# Tuning a nanobody against a SiaC family protein

The target is a SiaC family regulatory phosphoprotein domain-containing protein from Cytophagales, possibly just one domain of it.

Target sequence: MKNIFLEETDDGPQLNFNFNDGVFEVKGTSMPEHPDEYYREVLTHLQIYVDDPTASKTTMVFKFLYFNTGTNPIIMRLLETLEKLMDKSHKVEVQWVYEHDDMDMKEVGEYFNALTQLDIKLFPIESID

The binder is a 119-residue nanobody.

Starting sequence: QVKLQESGGGLVQPGESLTLSCAVSVRDILSYALGWYRQAPGKQREMVASIFSRGYAFYLDSVKGRFTVSRDNTKNTVKLQMNSLKPEDTAIYYCNAIETGKRNSPHYWGQGTQVTVSS

Predicted starting complex, target first:
């Protein structure tokens, strides 16, 4: 399966989806005018990956500086897709990385953790670059 | 256990305002993200606004700048100020609460309040 790398834009985050290693990262600011189009390729490929994962462990990393509500359904679809791996006894880790003084982003991570069967781990860091 | 009761819906003209209010019966309101969803006839229920214990809020793009969500953690209430109402805002509006800090928490819903903006 082909890896996907999409460089950060003014309105959309960097997407780095390595299907060979099972490591998926979303980084930066997400406010694309058309979220379904921006995320279409990674959502489609992730759905294929979870049906027959090529890696022994899967890690999803969210490093948002900011995102608008149009991104909420995308985050939920990513999480719901990853939940399929739990039925396969596949190890799944979800990391919510936030700047340590960004208490709002911390609460957003706790909110998504409450909405999913996955265990979202919160990681404060100094700065997202 | 968690009970939510909405009020403030009604029939209005385009450009008018309404305030929705929701009383939330819980022991520790700070453990909950609160918000408002809506469902128009023939459409899926969609999030309109959410507000966290510290006051951070986010909004559906089509209502941003017109709607304001607020919460009063001492009175256990959440409100939605809806300004510049449009016919496309016509829907049943539902108060929502979800307990944060644990996984797979259930959504708690009120019964809903009808907002109708005449065309």
């Amino acid at each position: 399966m082909k890896n996907i790398f999409l460089e950060e834009t003014d309105d959309g985050p960097q997407l780095n989806f390595n299907f060979n290693d099972g490591v998926f990262e979303v980084k930066g600011t997400s406010m694309p005018e058309h979220p379904d189009e921006y995320y279409r390729e990674v959502l489609t490929h992730l759905q294929i990956y979870v049906d027959d994962p090529t890696a022994s462990k899967t890690t999803m990393v969210f490093k948002f500086l900011y995102f608008n509500t149009g991104t909420n359904p995308i985050i939920m679809r990513l999480l719901e897709t990853l939940e399929k791996l739990m039925d396969k006894s596949h190890k799944v880790e979800v990391q919510w990385v936030y700047e340590h003084d960004d208490m709002d982003m911390k609460e957003v991570g706790e909110y998504f953790n409450a909405l999913t069967q996955l265990d979202i781990k919160l990681f404060p860091i100094e700065s997202i670059d | 256990q968690v009970k939510l009761q909405e009020s403030g819906g009604g029939l209005v003209q385009p450009g008018e305002s309404l305030t929705l209010s929701c009383a939330v019966s819980v022991r520790d309101i700070l453990s909950y993200a609160l918000g408002w969803y809506r469902q128009a006839p023939g459409k899926q229920r969609e999030m309109v606004a959410s507000i966290f214990s510290r006051g951070y809020a986010f909004y559906l793009d089509s209502v941003k700048g017109r709607f304001t969500v607020s919460r009063d953690n001492t009175k256990n209430t959440v409100k939605l100020q809806m300004n510049s109402l449009k016919p496309e805002d016509t829907a049943i509006y539902y108060c929502n609460a979800i307990e944060t800090g644990k996984r797979n928490s259930p959504h708690y819903w009120g019964q809903g309040t009808q907002v109708t903006v005449s065309s």

The target site combines a helical stretch from Met103 to Leu115, the loop after it, and a patch around Thr69. Numbering runs sequentially along each chain, without an antibody scheme.

Every structure and verdict here comes from computation, not experiment. Each variant mutates the template, the best nanobody so far, and is compared with it.

## Arg103→Asn, Asn104→Val, Ser105→Trp

What does rewriting these CDR3 residues do?

Prediction: The modelled interaction gets much weaker. In the template, this stretch hydrogen-bonds to the backbone of target Ala114, Thr116 and Gln117. The variant has no reliable pose, perhaps because the loop is reshaped or arginine's reach is lost.

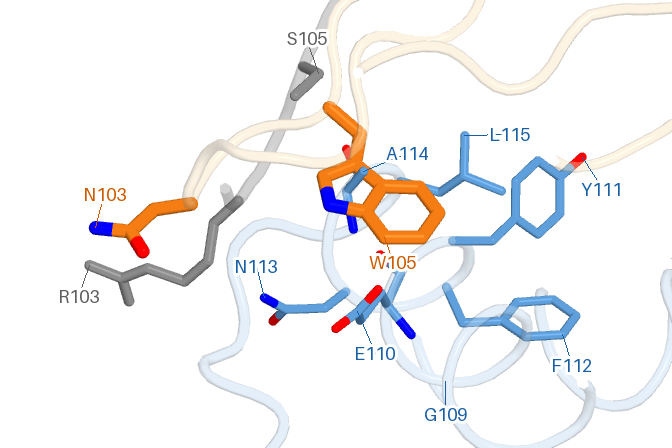
Ser105→Trp and Arg103→Asn near target Asn113 and Ala114, overlaid on the template's pose, with old side chains gray, new ones orange and target residues blue. These views use one predicted model apiece and draw its polar contacts as dashes; some don't hold up in repeat predictions, and the text doesn't count them.

## Phe58→Tyr, Tyr59→Gly, Ile98→Thr

How do two more polar residues and a glycine fare?

Prediction: Modelled binding drops sharply, leaving no dependable pose. The template's Phe58 and Tyr59 meet target Thr69, while Ile98 rests against target Tyr111, Ala114 and Leu115. Threonine may suit that greasy patch poorly, and glycine may loosen CDR2.

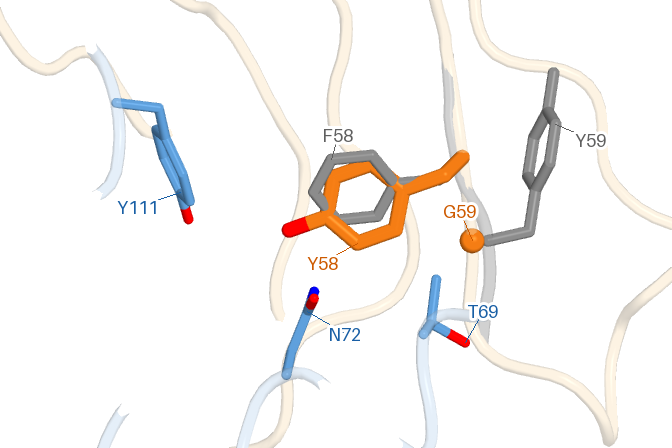
Phe58→Tyr and Tyr59→Gly near target Thr69 and Asn72, overlaid on the template's pose.

## Phe52→Tyr, Tyr59→Pro, Gly101→Ser

What follows from two new hydroxyls and a proline?

Prediction: The set is predicted to diminish binding, and its placement is uncertain. Binder Phe52 lies against the target helix, and Gly101 only grazes it. Proline, which lacks a backbone NH, could disrupt the hydrogen bond from position 59 to target Thr69.

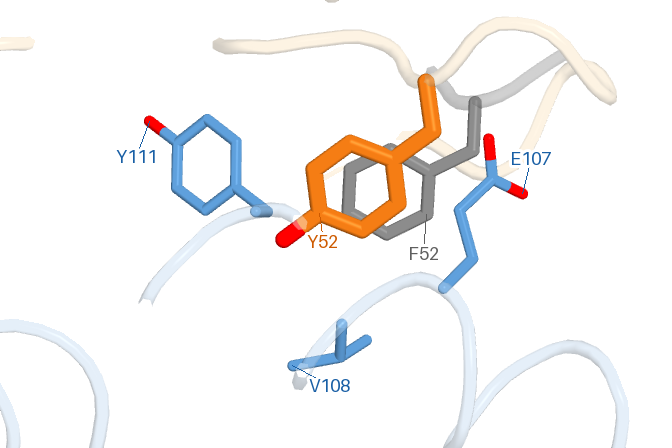
Phe52→Tyr beside target Glu107, Val108 and Tyr111.

## Ser53→Val, Arg54→Thr

How do branched side chains do at CDR2's tip?

Prediction: The modelled interaction weakens, with no trustworthy pose. Binder Ser53 hydrogen-bonds to target Glu107, and Arg54 lies against target Met103 and Glu107. Losing serine's hydroxyl and a positive charge plausibly matters on this acidic surface.

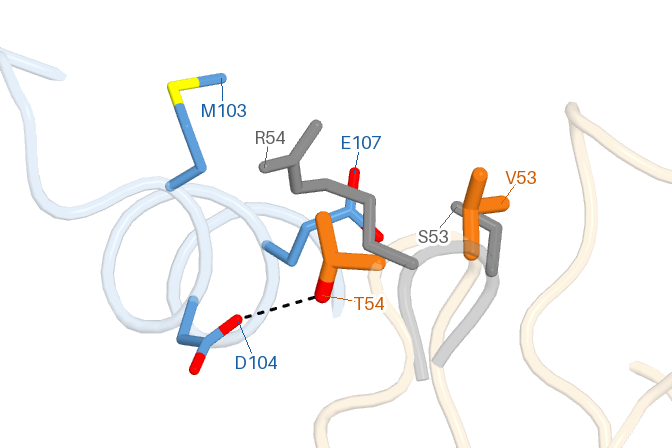
Ser53→Val and Arg54→Thr near target Met103, Asp104 and Glu107.

## Phe52→Glu, Gly101→Leu

What happens when an acid and a leucine arrive?

Prediction: Expected binding falls steeply, and the complex is poorly defined. The template's Phe52 covers target Glu107, Val108 and Tyr111. Glutamate gives up that ring and may repel the target's acid, though leucine could contribute too.

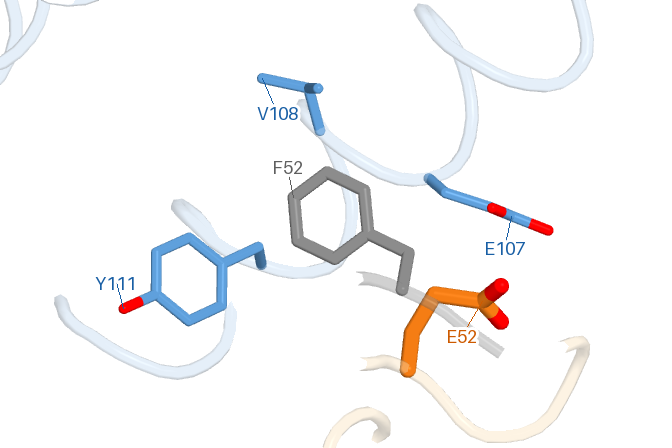
Phe52→Glu beside target Glu107, Val108 and Tyr111.

## Tyr56→Leu, Phe58→Leu, Lys102→Thr

What does trimming three side chains do?

Prediction: Modelled binding is essentially unchanged, so the template stays. Binder Leu56 only brushes target Asp104 and Val108, Leu58 trades target Thr69 for Tyr111, and Thr102 loses the backbone bond to target Ala114. A new salt bridge from binder Arg54 to target Asp104 may compensate.

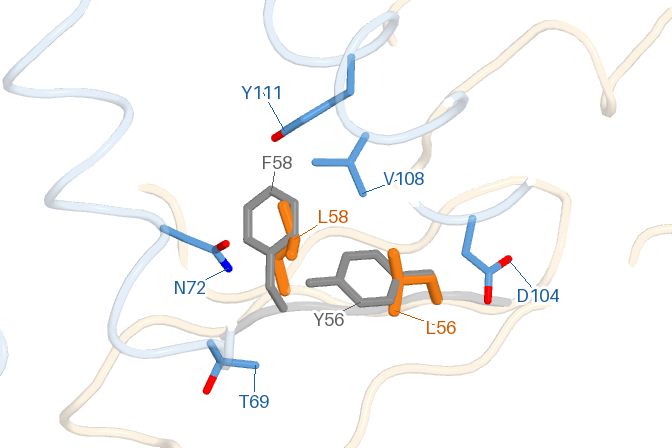
Tyr56→Leu and Phe58→Leu near target Asn72, Asp104, Val108 and Tyr111, with the old binder overlaid on the new pose.

## Ala33→Trp, Phe58→Ile, Asn104→Gly

How does redistributing bulk across the loops play out?

Prediction: Binding is predicted to decline, and no clear pose emerges. Binder Ala33 already touches target Tyr111, so tryptophan may not fit. Glycine could also slacken the backbone with which Asn104 holds target Ala114 and Thr116.

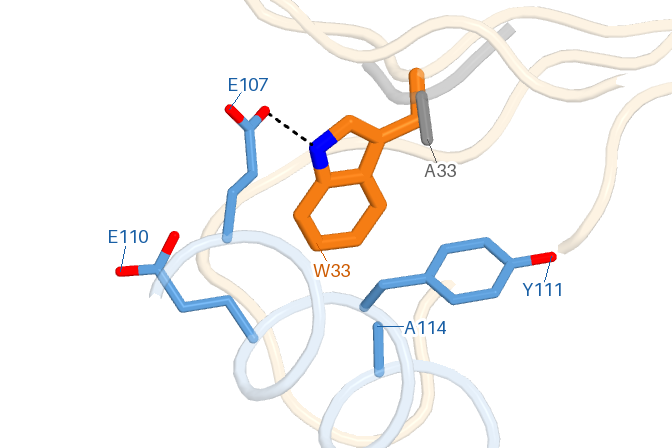
Ala33→Trp near target Glu107, Glu110 and Tyr111.

## Tyr56→Phe, Ile98→Val, Asn104→Leu

What comes of three nonpolar replacements?

Prediction: The modelled interaction gets stronger, making this the new template. Binder Phe56 still covers target Asp104 and Val108, suggesting the hydroxyl is dispensable. Val98 keeps target Tyr111 and Leu115, while Leu104 retains the backbone bond to target Ala114 but loses the one to Thr116.

Binder Met47 and Arg103 gain hydrogen bonds to target Thr69 and Leu118, respectively, though Arg103 leaves target Asp119. No single mutation can take the credit.

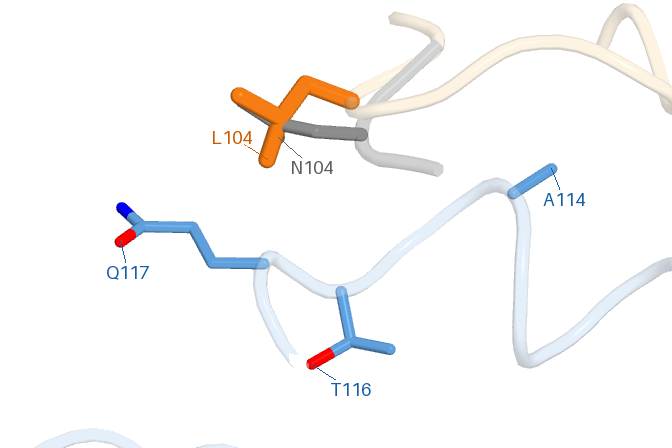
Asn104→Leu beside target Ala114, Thr116 and Gln117.

## Ala33→Leu, Phe58→Tyr, Tyr59→Phe

What if position 33 grows and a hydroxyl moves next door?

Prediction: The modelled interaction becomes far weaker, without a settled pose. Leucine may crowd target Tyr111, and tyrosine adds polarity where binder Phe58 meets target Phe67 and Thr69. Binder Tyr59 makes only glancing contact in this template.

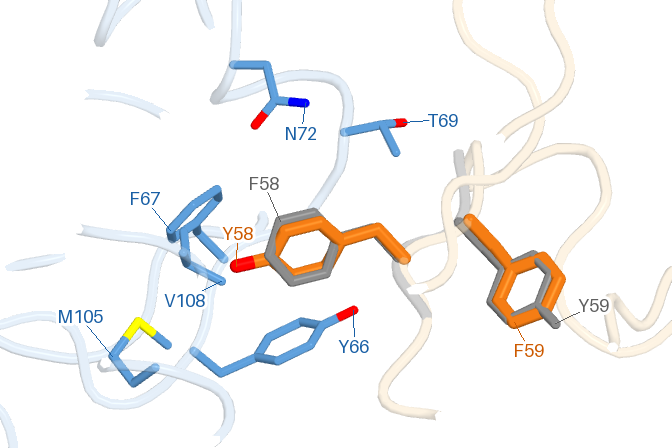
Phe58→Tyr and Tyr59→Phe near target Tyr66, Phe67 and Thr69.

## Phe52→Tyr, Phe58→Leu, Val98→Ile

How do these modest swaps combine?

Prediction: Together they are predicted to boost binding greatly, and they become the template. Binder Tyr52 and Ile98 keep their predecessors' partners on the helix. Leu58 shifts from target Phe67 and Thr69 to Tyr66 and Phe67, rings that plausibly suit its hydrocarbon side chain. The earlier setback with Tyr52 may therefore reflect its companion mutations.

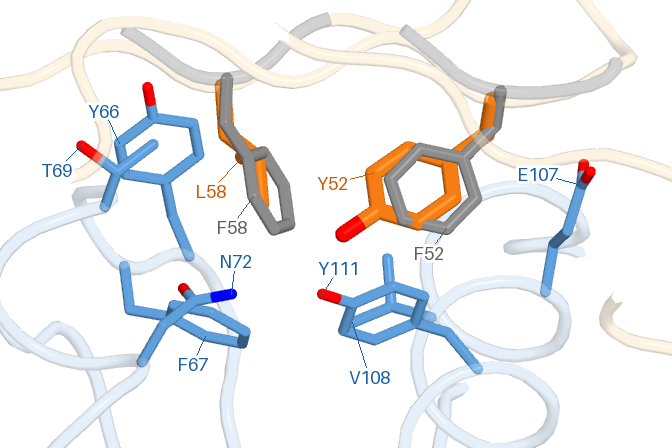
Phe52→Tyr and Phe58→Leu near target Tyr66, Phe67, Glu107 and Tyr111.

## Ile98→Leu, Thr100→Asn

Does side-chain branching matter in CDR3?

Prediction: Computed binding is much poorer, and the pose is unreliable. Both original residues touch target Tyr111, and Ile98 also meets target Leu115. Both replacements branch farther from the backbone, which may spoil that fit.

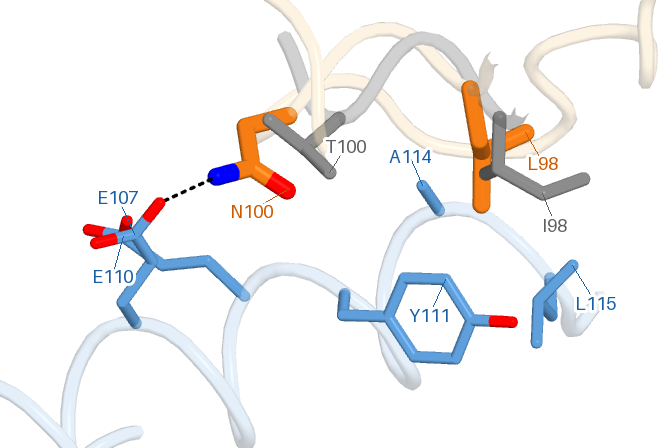
Ile98→Leu and Thr100→Asn near target Glu110, Tyr111 and Leu115.

## Tyr59→Asp, Lys102→Ser

What do two small polar residues do?

Prediction: The pair is expected to diminish binding considerably, and the model cannot place it securely. The template's Lys102 scarcely reaches target Ala114, while Tyr59 bonds backbone to backbone with target Thr69. Tyrosine's side chain may help position that backbone.

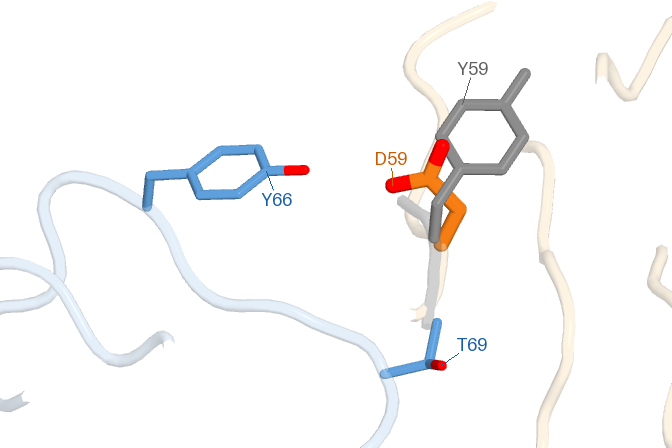
Tyr59→Asp near target Tyr66 and Thr69, overlaid on the template's pose.

## Tyr52→Phe, Lys102→Thr

What is the effect of dropping a hydroxyl and a charge?

Prediction: The modelled interaction gets markedly weaker. Both positions keep the same partners, so contacts offer no explanation. Lys102→Thr appeared earlier in a neutral variant, which tentatively points to the loss of Tyr52's hydroxyl.

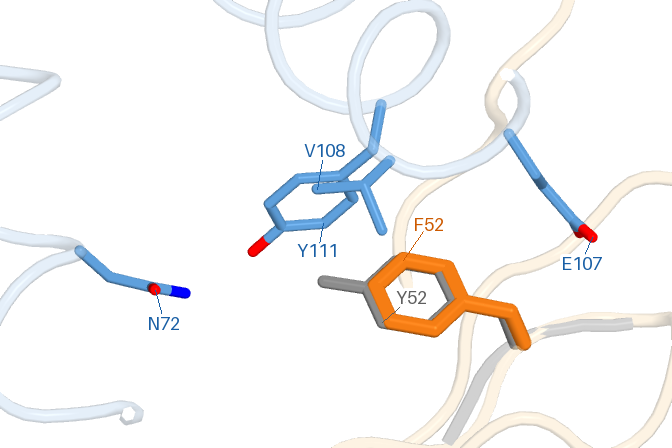
Tyr52→Phe beside target Glu107, Val108 and Tyr111.

## Ala33→Pro, Leu34→Met

How does CDR1 respond to proline and methionine?

Prediction: Modelled binding strengthens, and both mutations join the template. Binder Pro33 touches target Tyr111 as alanine did, while position 34 makes no lasting contact either way. Binder Met47, Thr100 and Arg103 each lose a contact, so the interface does not explain the gain. Compact proline might stiffen the loop.

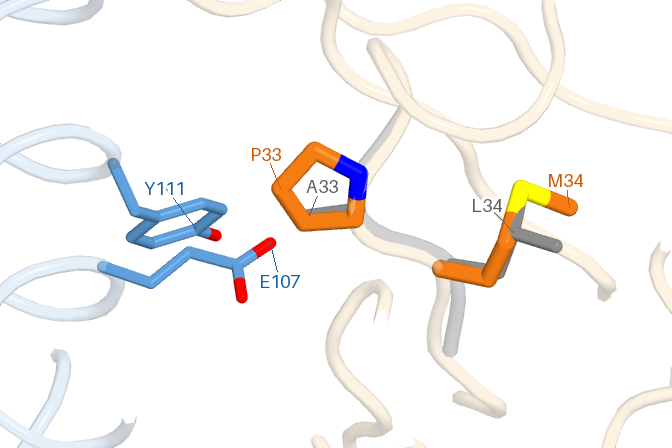
Ala33→Pro and Leu34→Met near target Glu107 and Tyr111.

## Tyr52→Phe, Leu58→Ile, Leu104→Glu

What happens when two subtle swaps accompany a new charge?

Prediction: A large loss of binding is predicted, although most contacts survive. Binder Phe52 keeps its partners, Ile58 adds target Thr69, and Glu104 loses target Thr116. Removing Tyr52's hydroxyl again coincides with a drop, but the new acid may also be unwelcome.

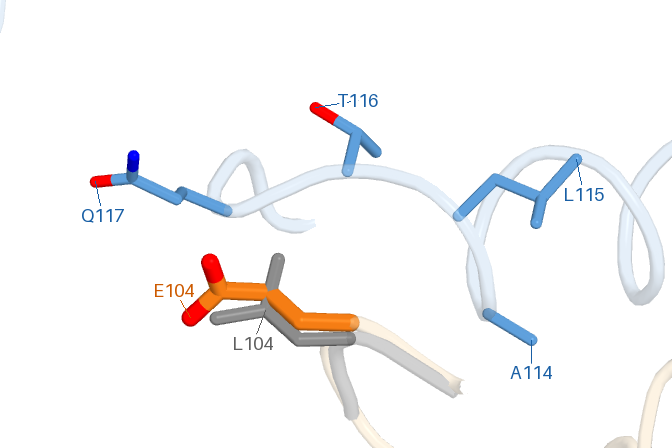
Leu104→Glu beside target Ala114, Thr116 and Gln117.

## Pro33→Phe, Ile98→Leu, Arg103→Leu

How does this hydrophobic trio fare?

Prediction: The modelled interaction weakens drastically, with no credible pose. The template's Arg103 hydrogen-bonds to target Asn113, Thr116 and Leu118 and forms a salt bridge with Asp119. Leucine's side chain can do none of this, and the other mutations may disturb packing around target Tyr111.

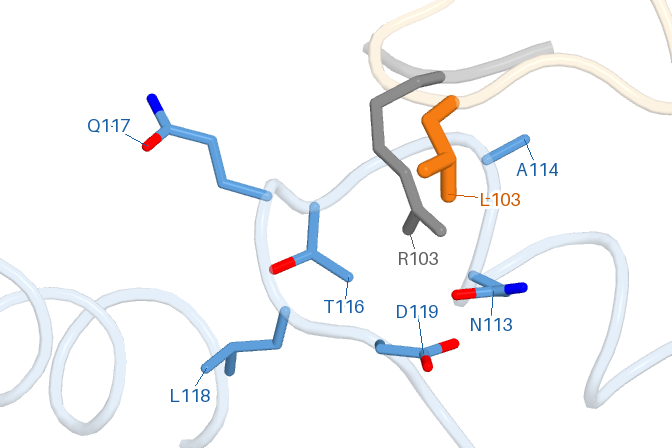
Arg103→Leu near target Asn113, Thr116, Leu118 and Asp119.

## Tyr52→Val, Phe56→Leu, Leu104→Phe

What if CDR2 loses two rings and CDR3 gains one?

Prediction: Expected binding is far lower, and the pose is unresolved. Binder Tyr52 and Phe56 share target Val108, so shrinking both probably leaves the helix poorly covered. Phenylalanine's effect near target Gln117 cannot be separated out.

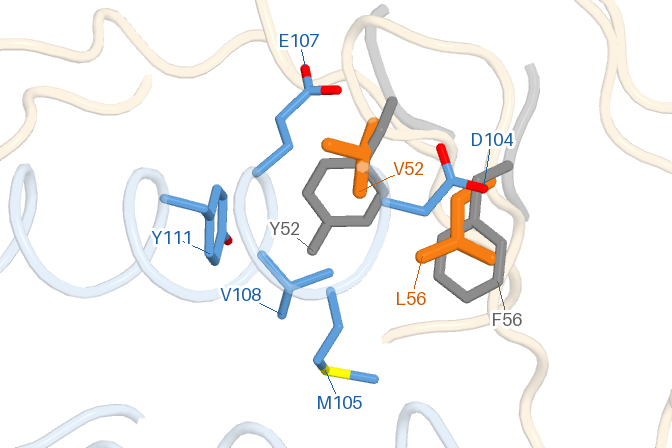
Tyr52→Val and Phe56→Leu near target Asp104, Val108 and Tyr111, overlaid on the template's pose.

## Ser53→Val, Leu58→Asn, Lys102→Arg

What does exchanging polar and nonpolar character in CDR2 do?

Prediction: The variant is predicted to diminish binding severely and has no convincing pose. Valine removes binder Ser53's side-chain bond to target Glu107, and asparagine may be too polar for target Tyr66 and Phe67. The template's Lys102 is peripheral.

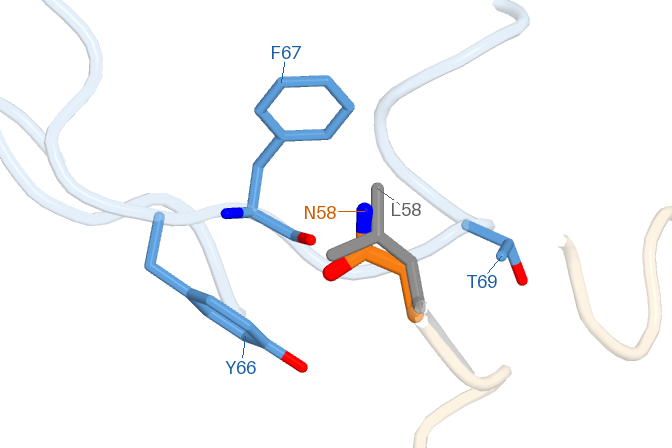
Leu58→Asn near target Tyr66, Phe67 and Thr69, overlaid on the template's pose.

## The resulting nanobody

The best design carries Ala33→Pro, Leu34→Met, Phe52→Tyr, Tyr56→Phe, Phe58→Leu and Asn104→Leu. Its modelled interaction is much stronger than the starting design's, and its interface is confidently predicted.

Final sequence: QVKLQESGGGLVQPGESLTLSCAVSVRDILSYPMGWYRQAPGKQREMVASIYSRGFALYLDSVKGRFTVSRDNTKNTVKLQMNSLKPEDTAIYYCNAIETGKRLSPHYWGQGTQVTVSS

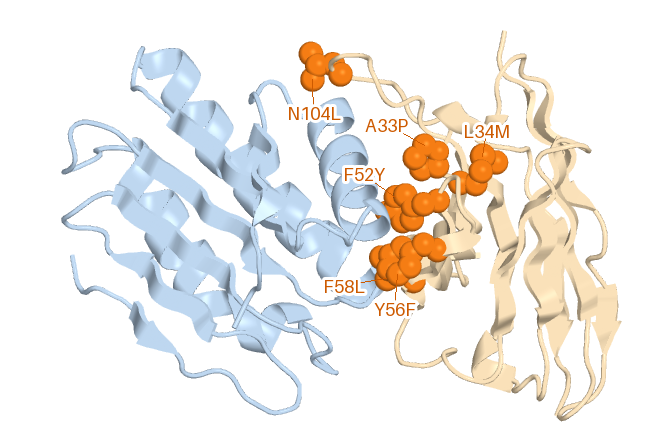
The final complex, with the target pale blue, the binder pale orange and side chains that differ from the start as orange spheres.

## What this target wants

Because mutations came in groups, these preferences are inferences. Around target Tyr111, the predictions favor compact Pro33, aromatic Tyr52 and branched, nonpolar Ile98 on the binder. They also favor binder Phe56 over target Asp104 and Val108, and binder Leu58 against target Tyr66 and Phe67.

Polar anchors frame this packing. The predictions favor keeping binder Ser53 for target Glu107, Arg54 for target Met103, and Arg103 for the target loop ending at Asp119. Binder Met47, Tyr59 and Leu60 hold target Thr69 through their backbones, as Leu104 and Ser105 hold target Ala114.

On the binder, the predictions disfavor large residues at 33, acids at 52, 59 or 104, polar residues at 58, and leucine or threonine at 98. Every variant replacing Ser53, Tyr59 or Arg103 is predicted to bind more weakly, as is every one that gives up Tyr52.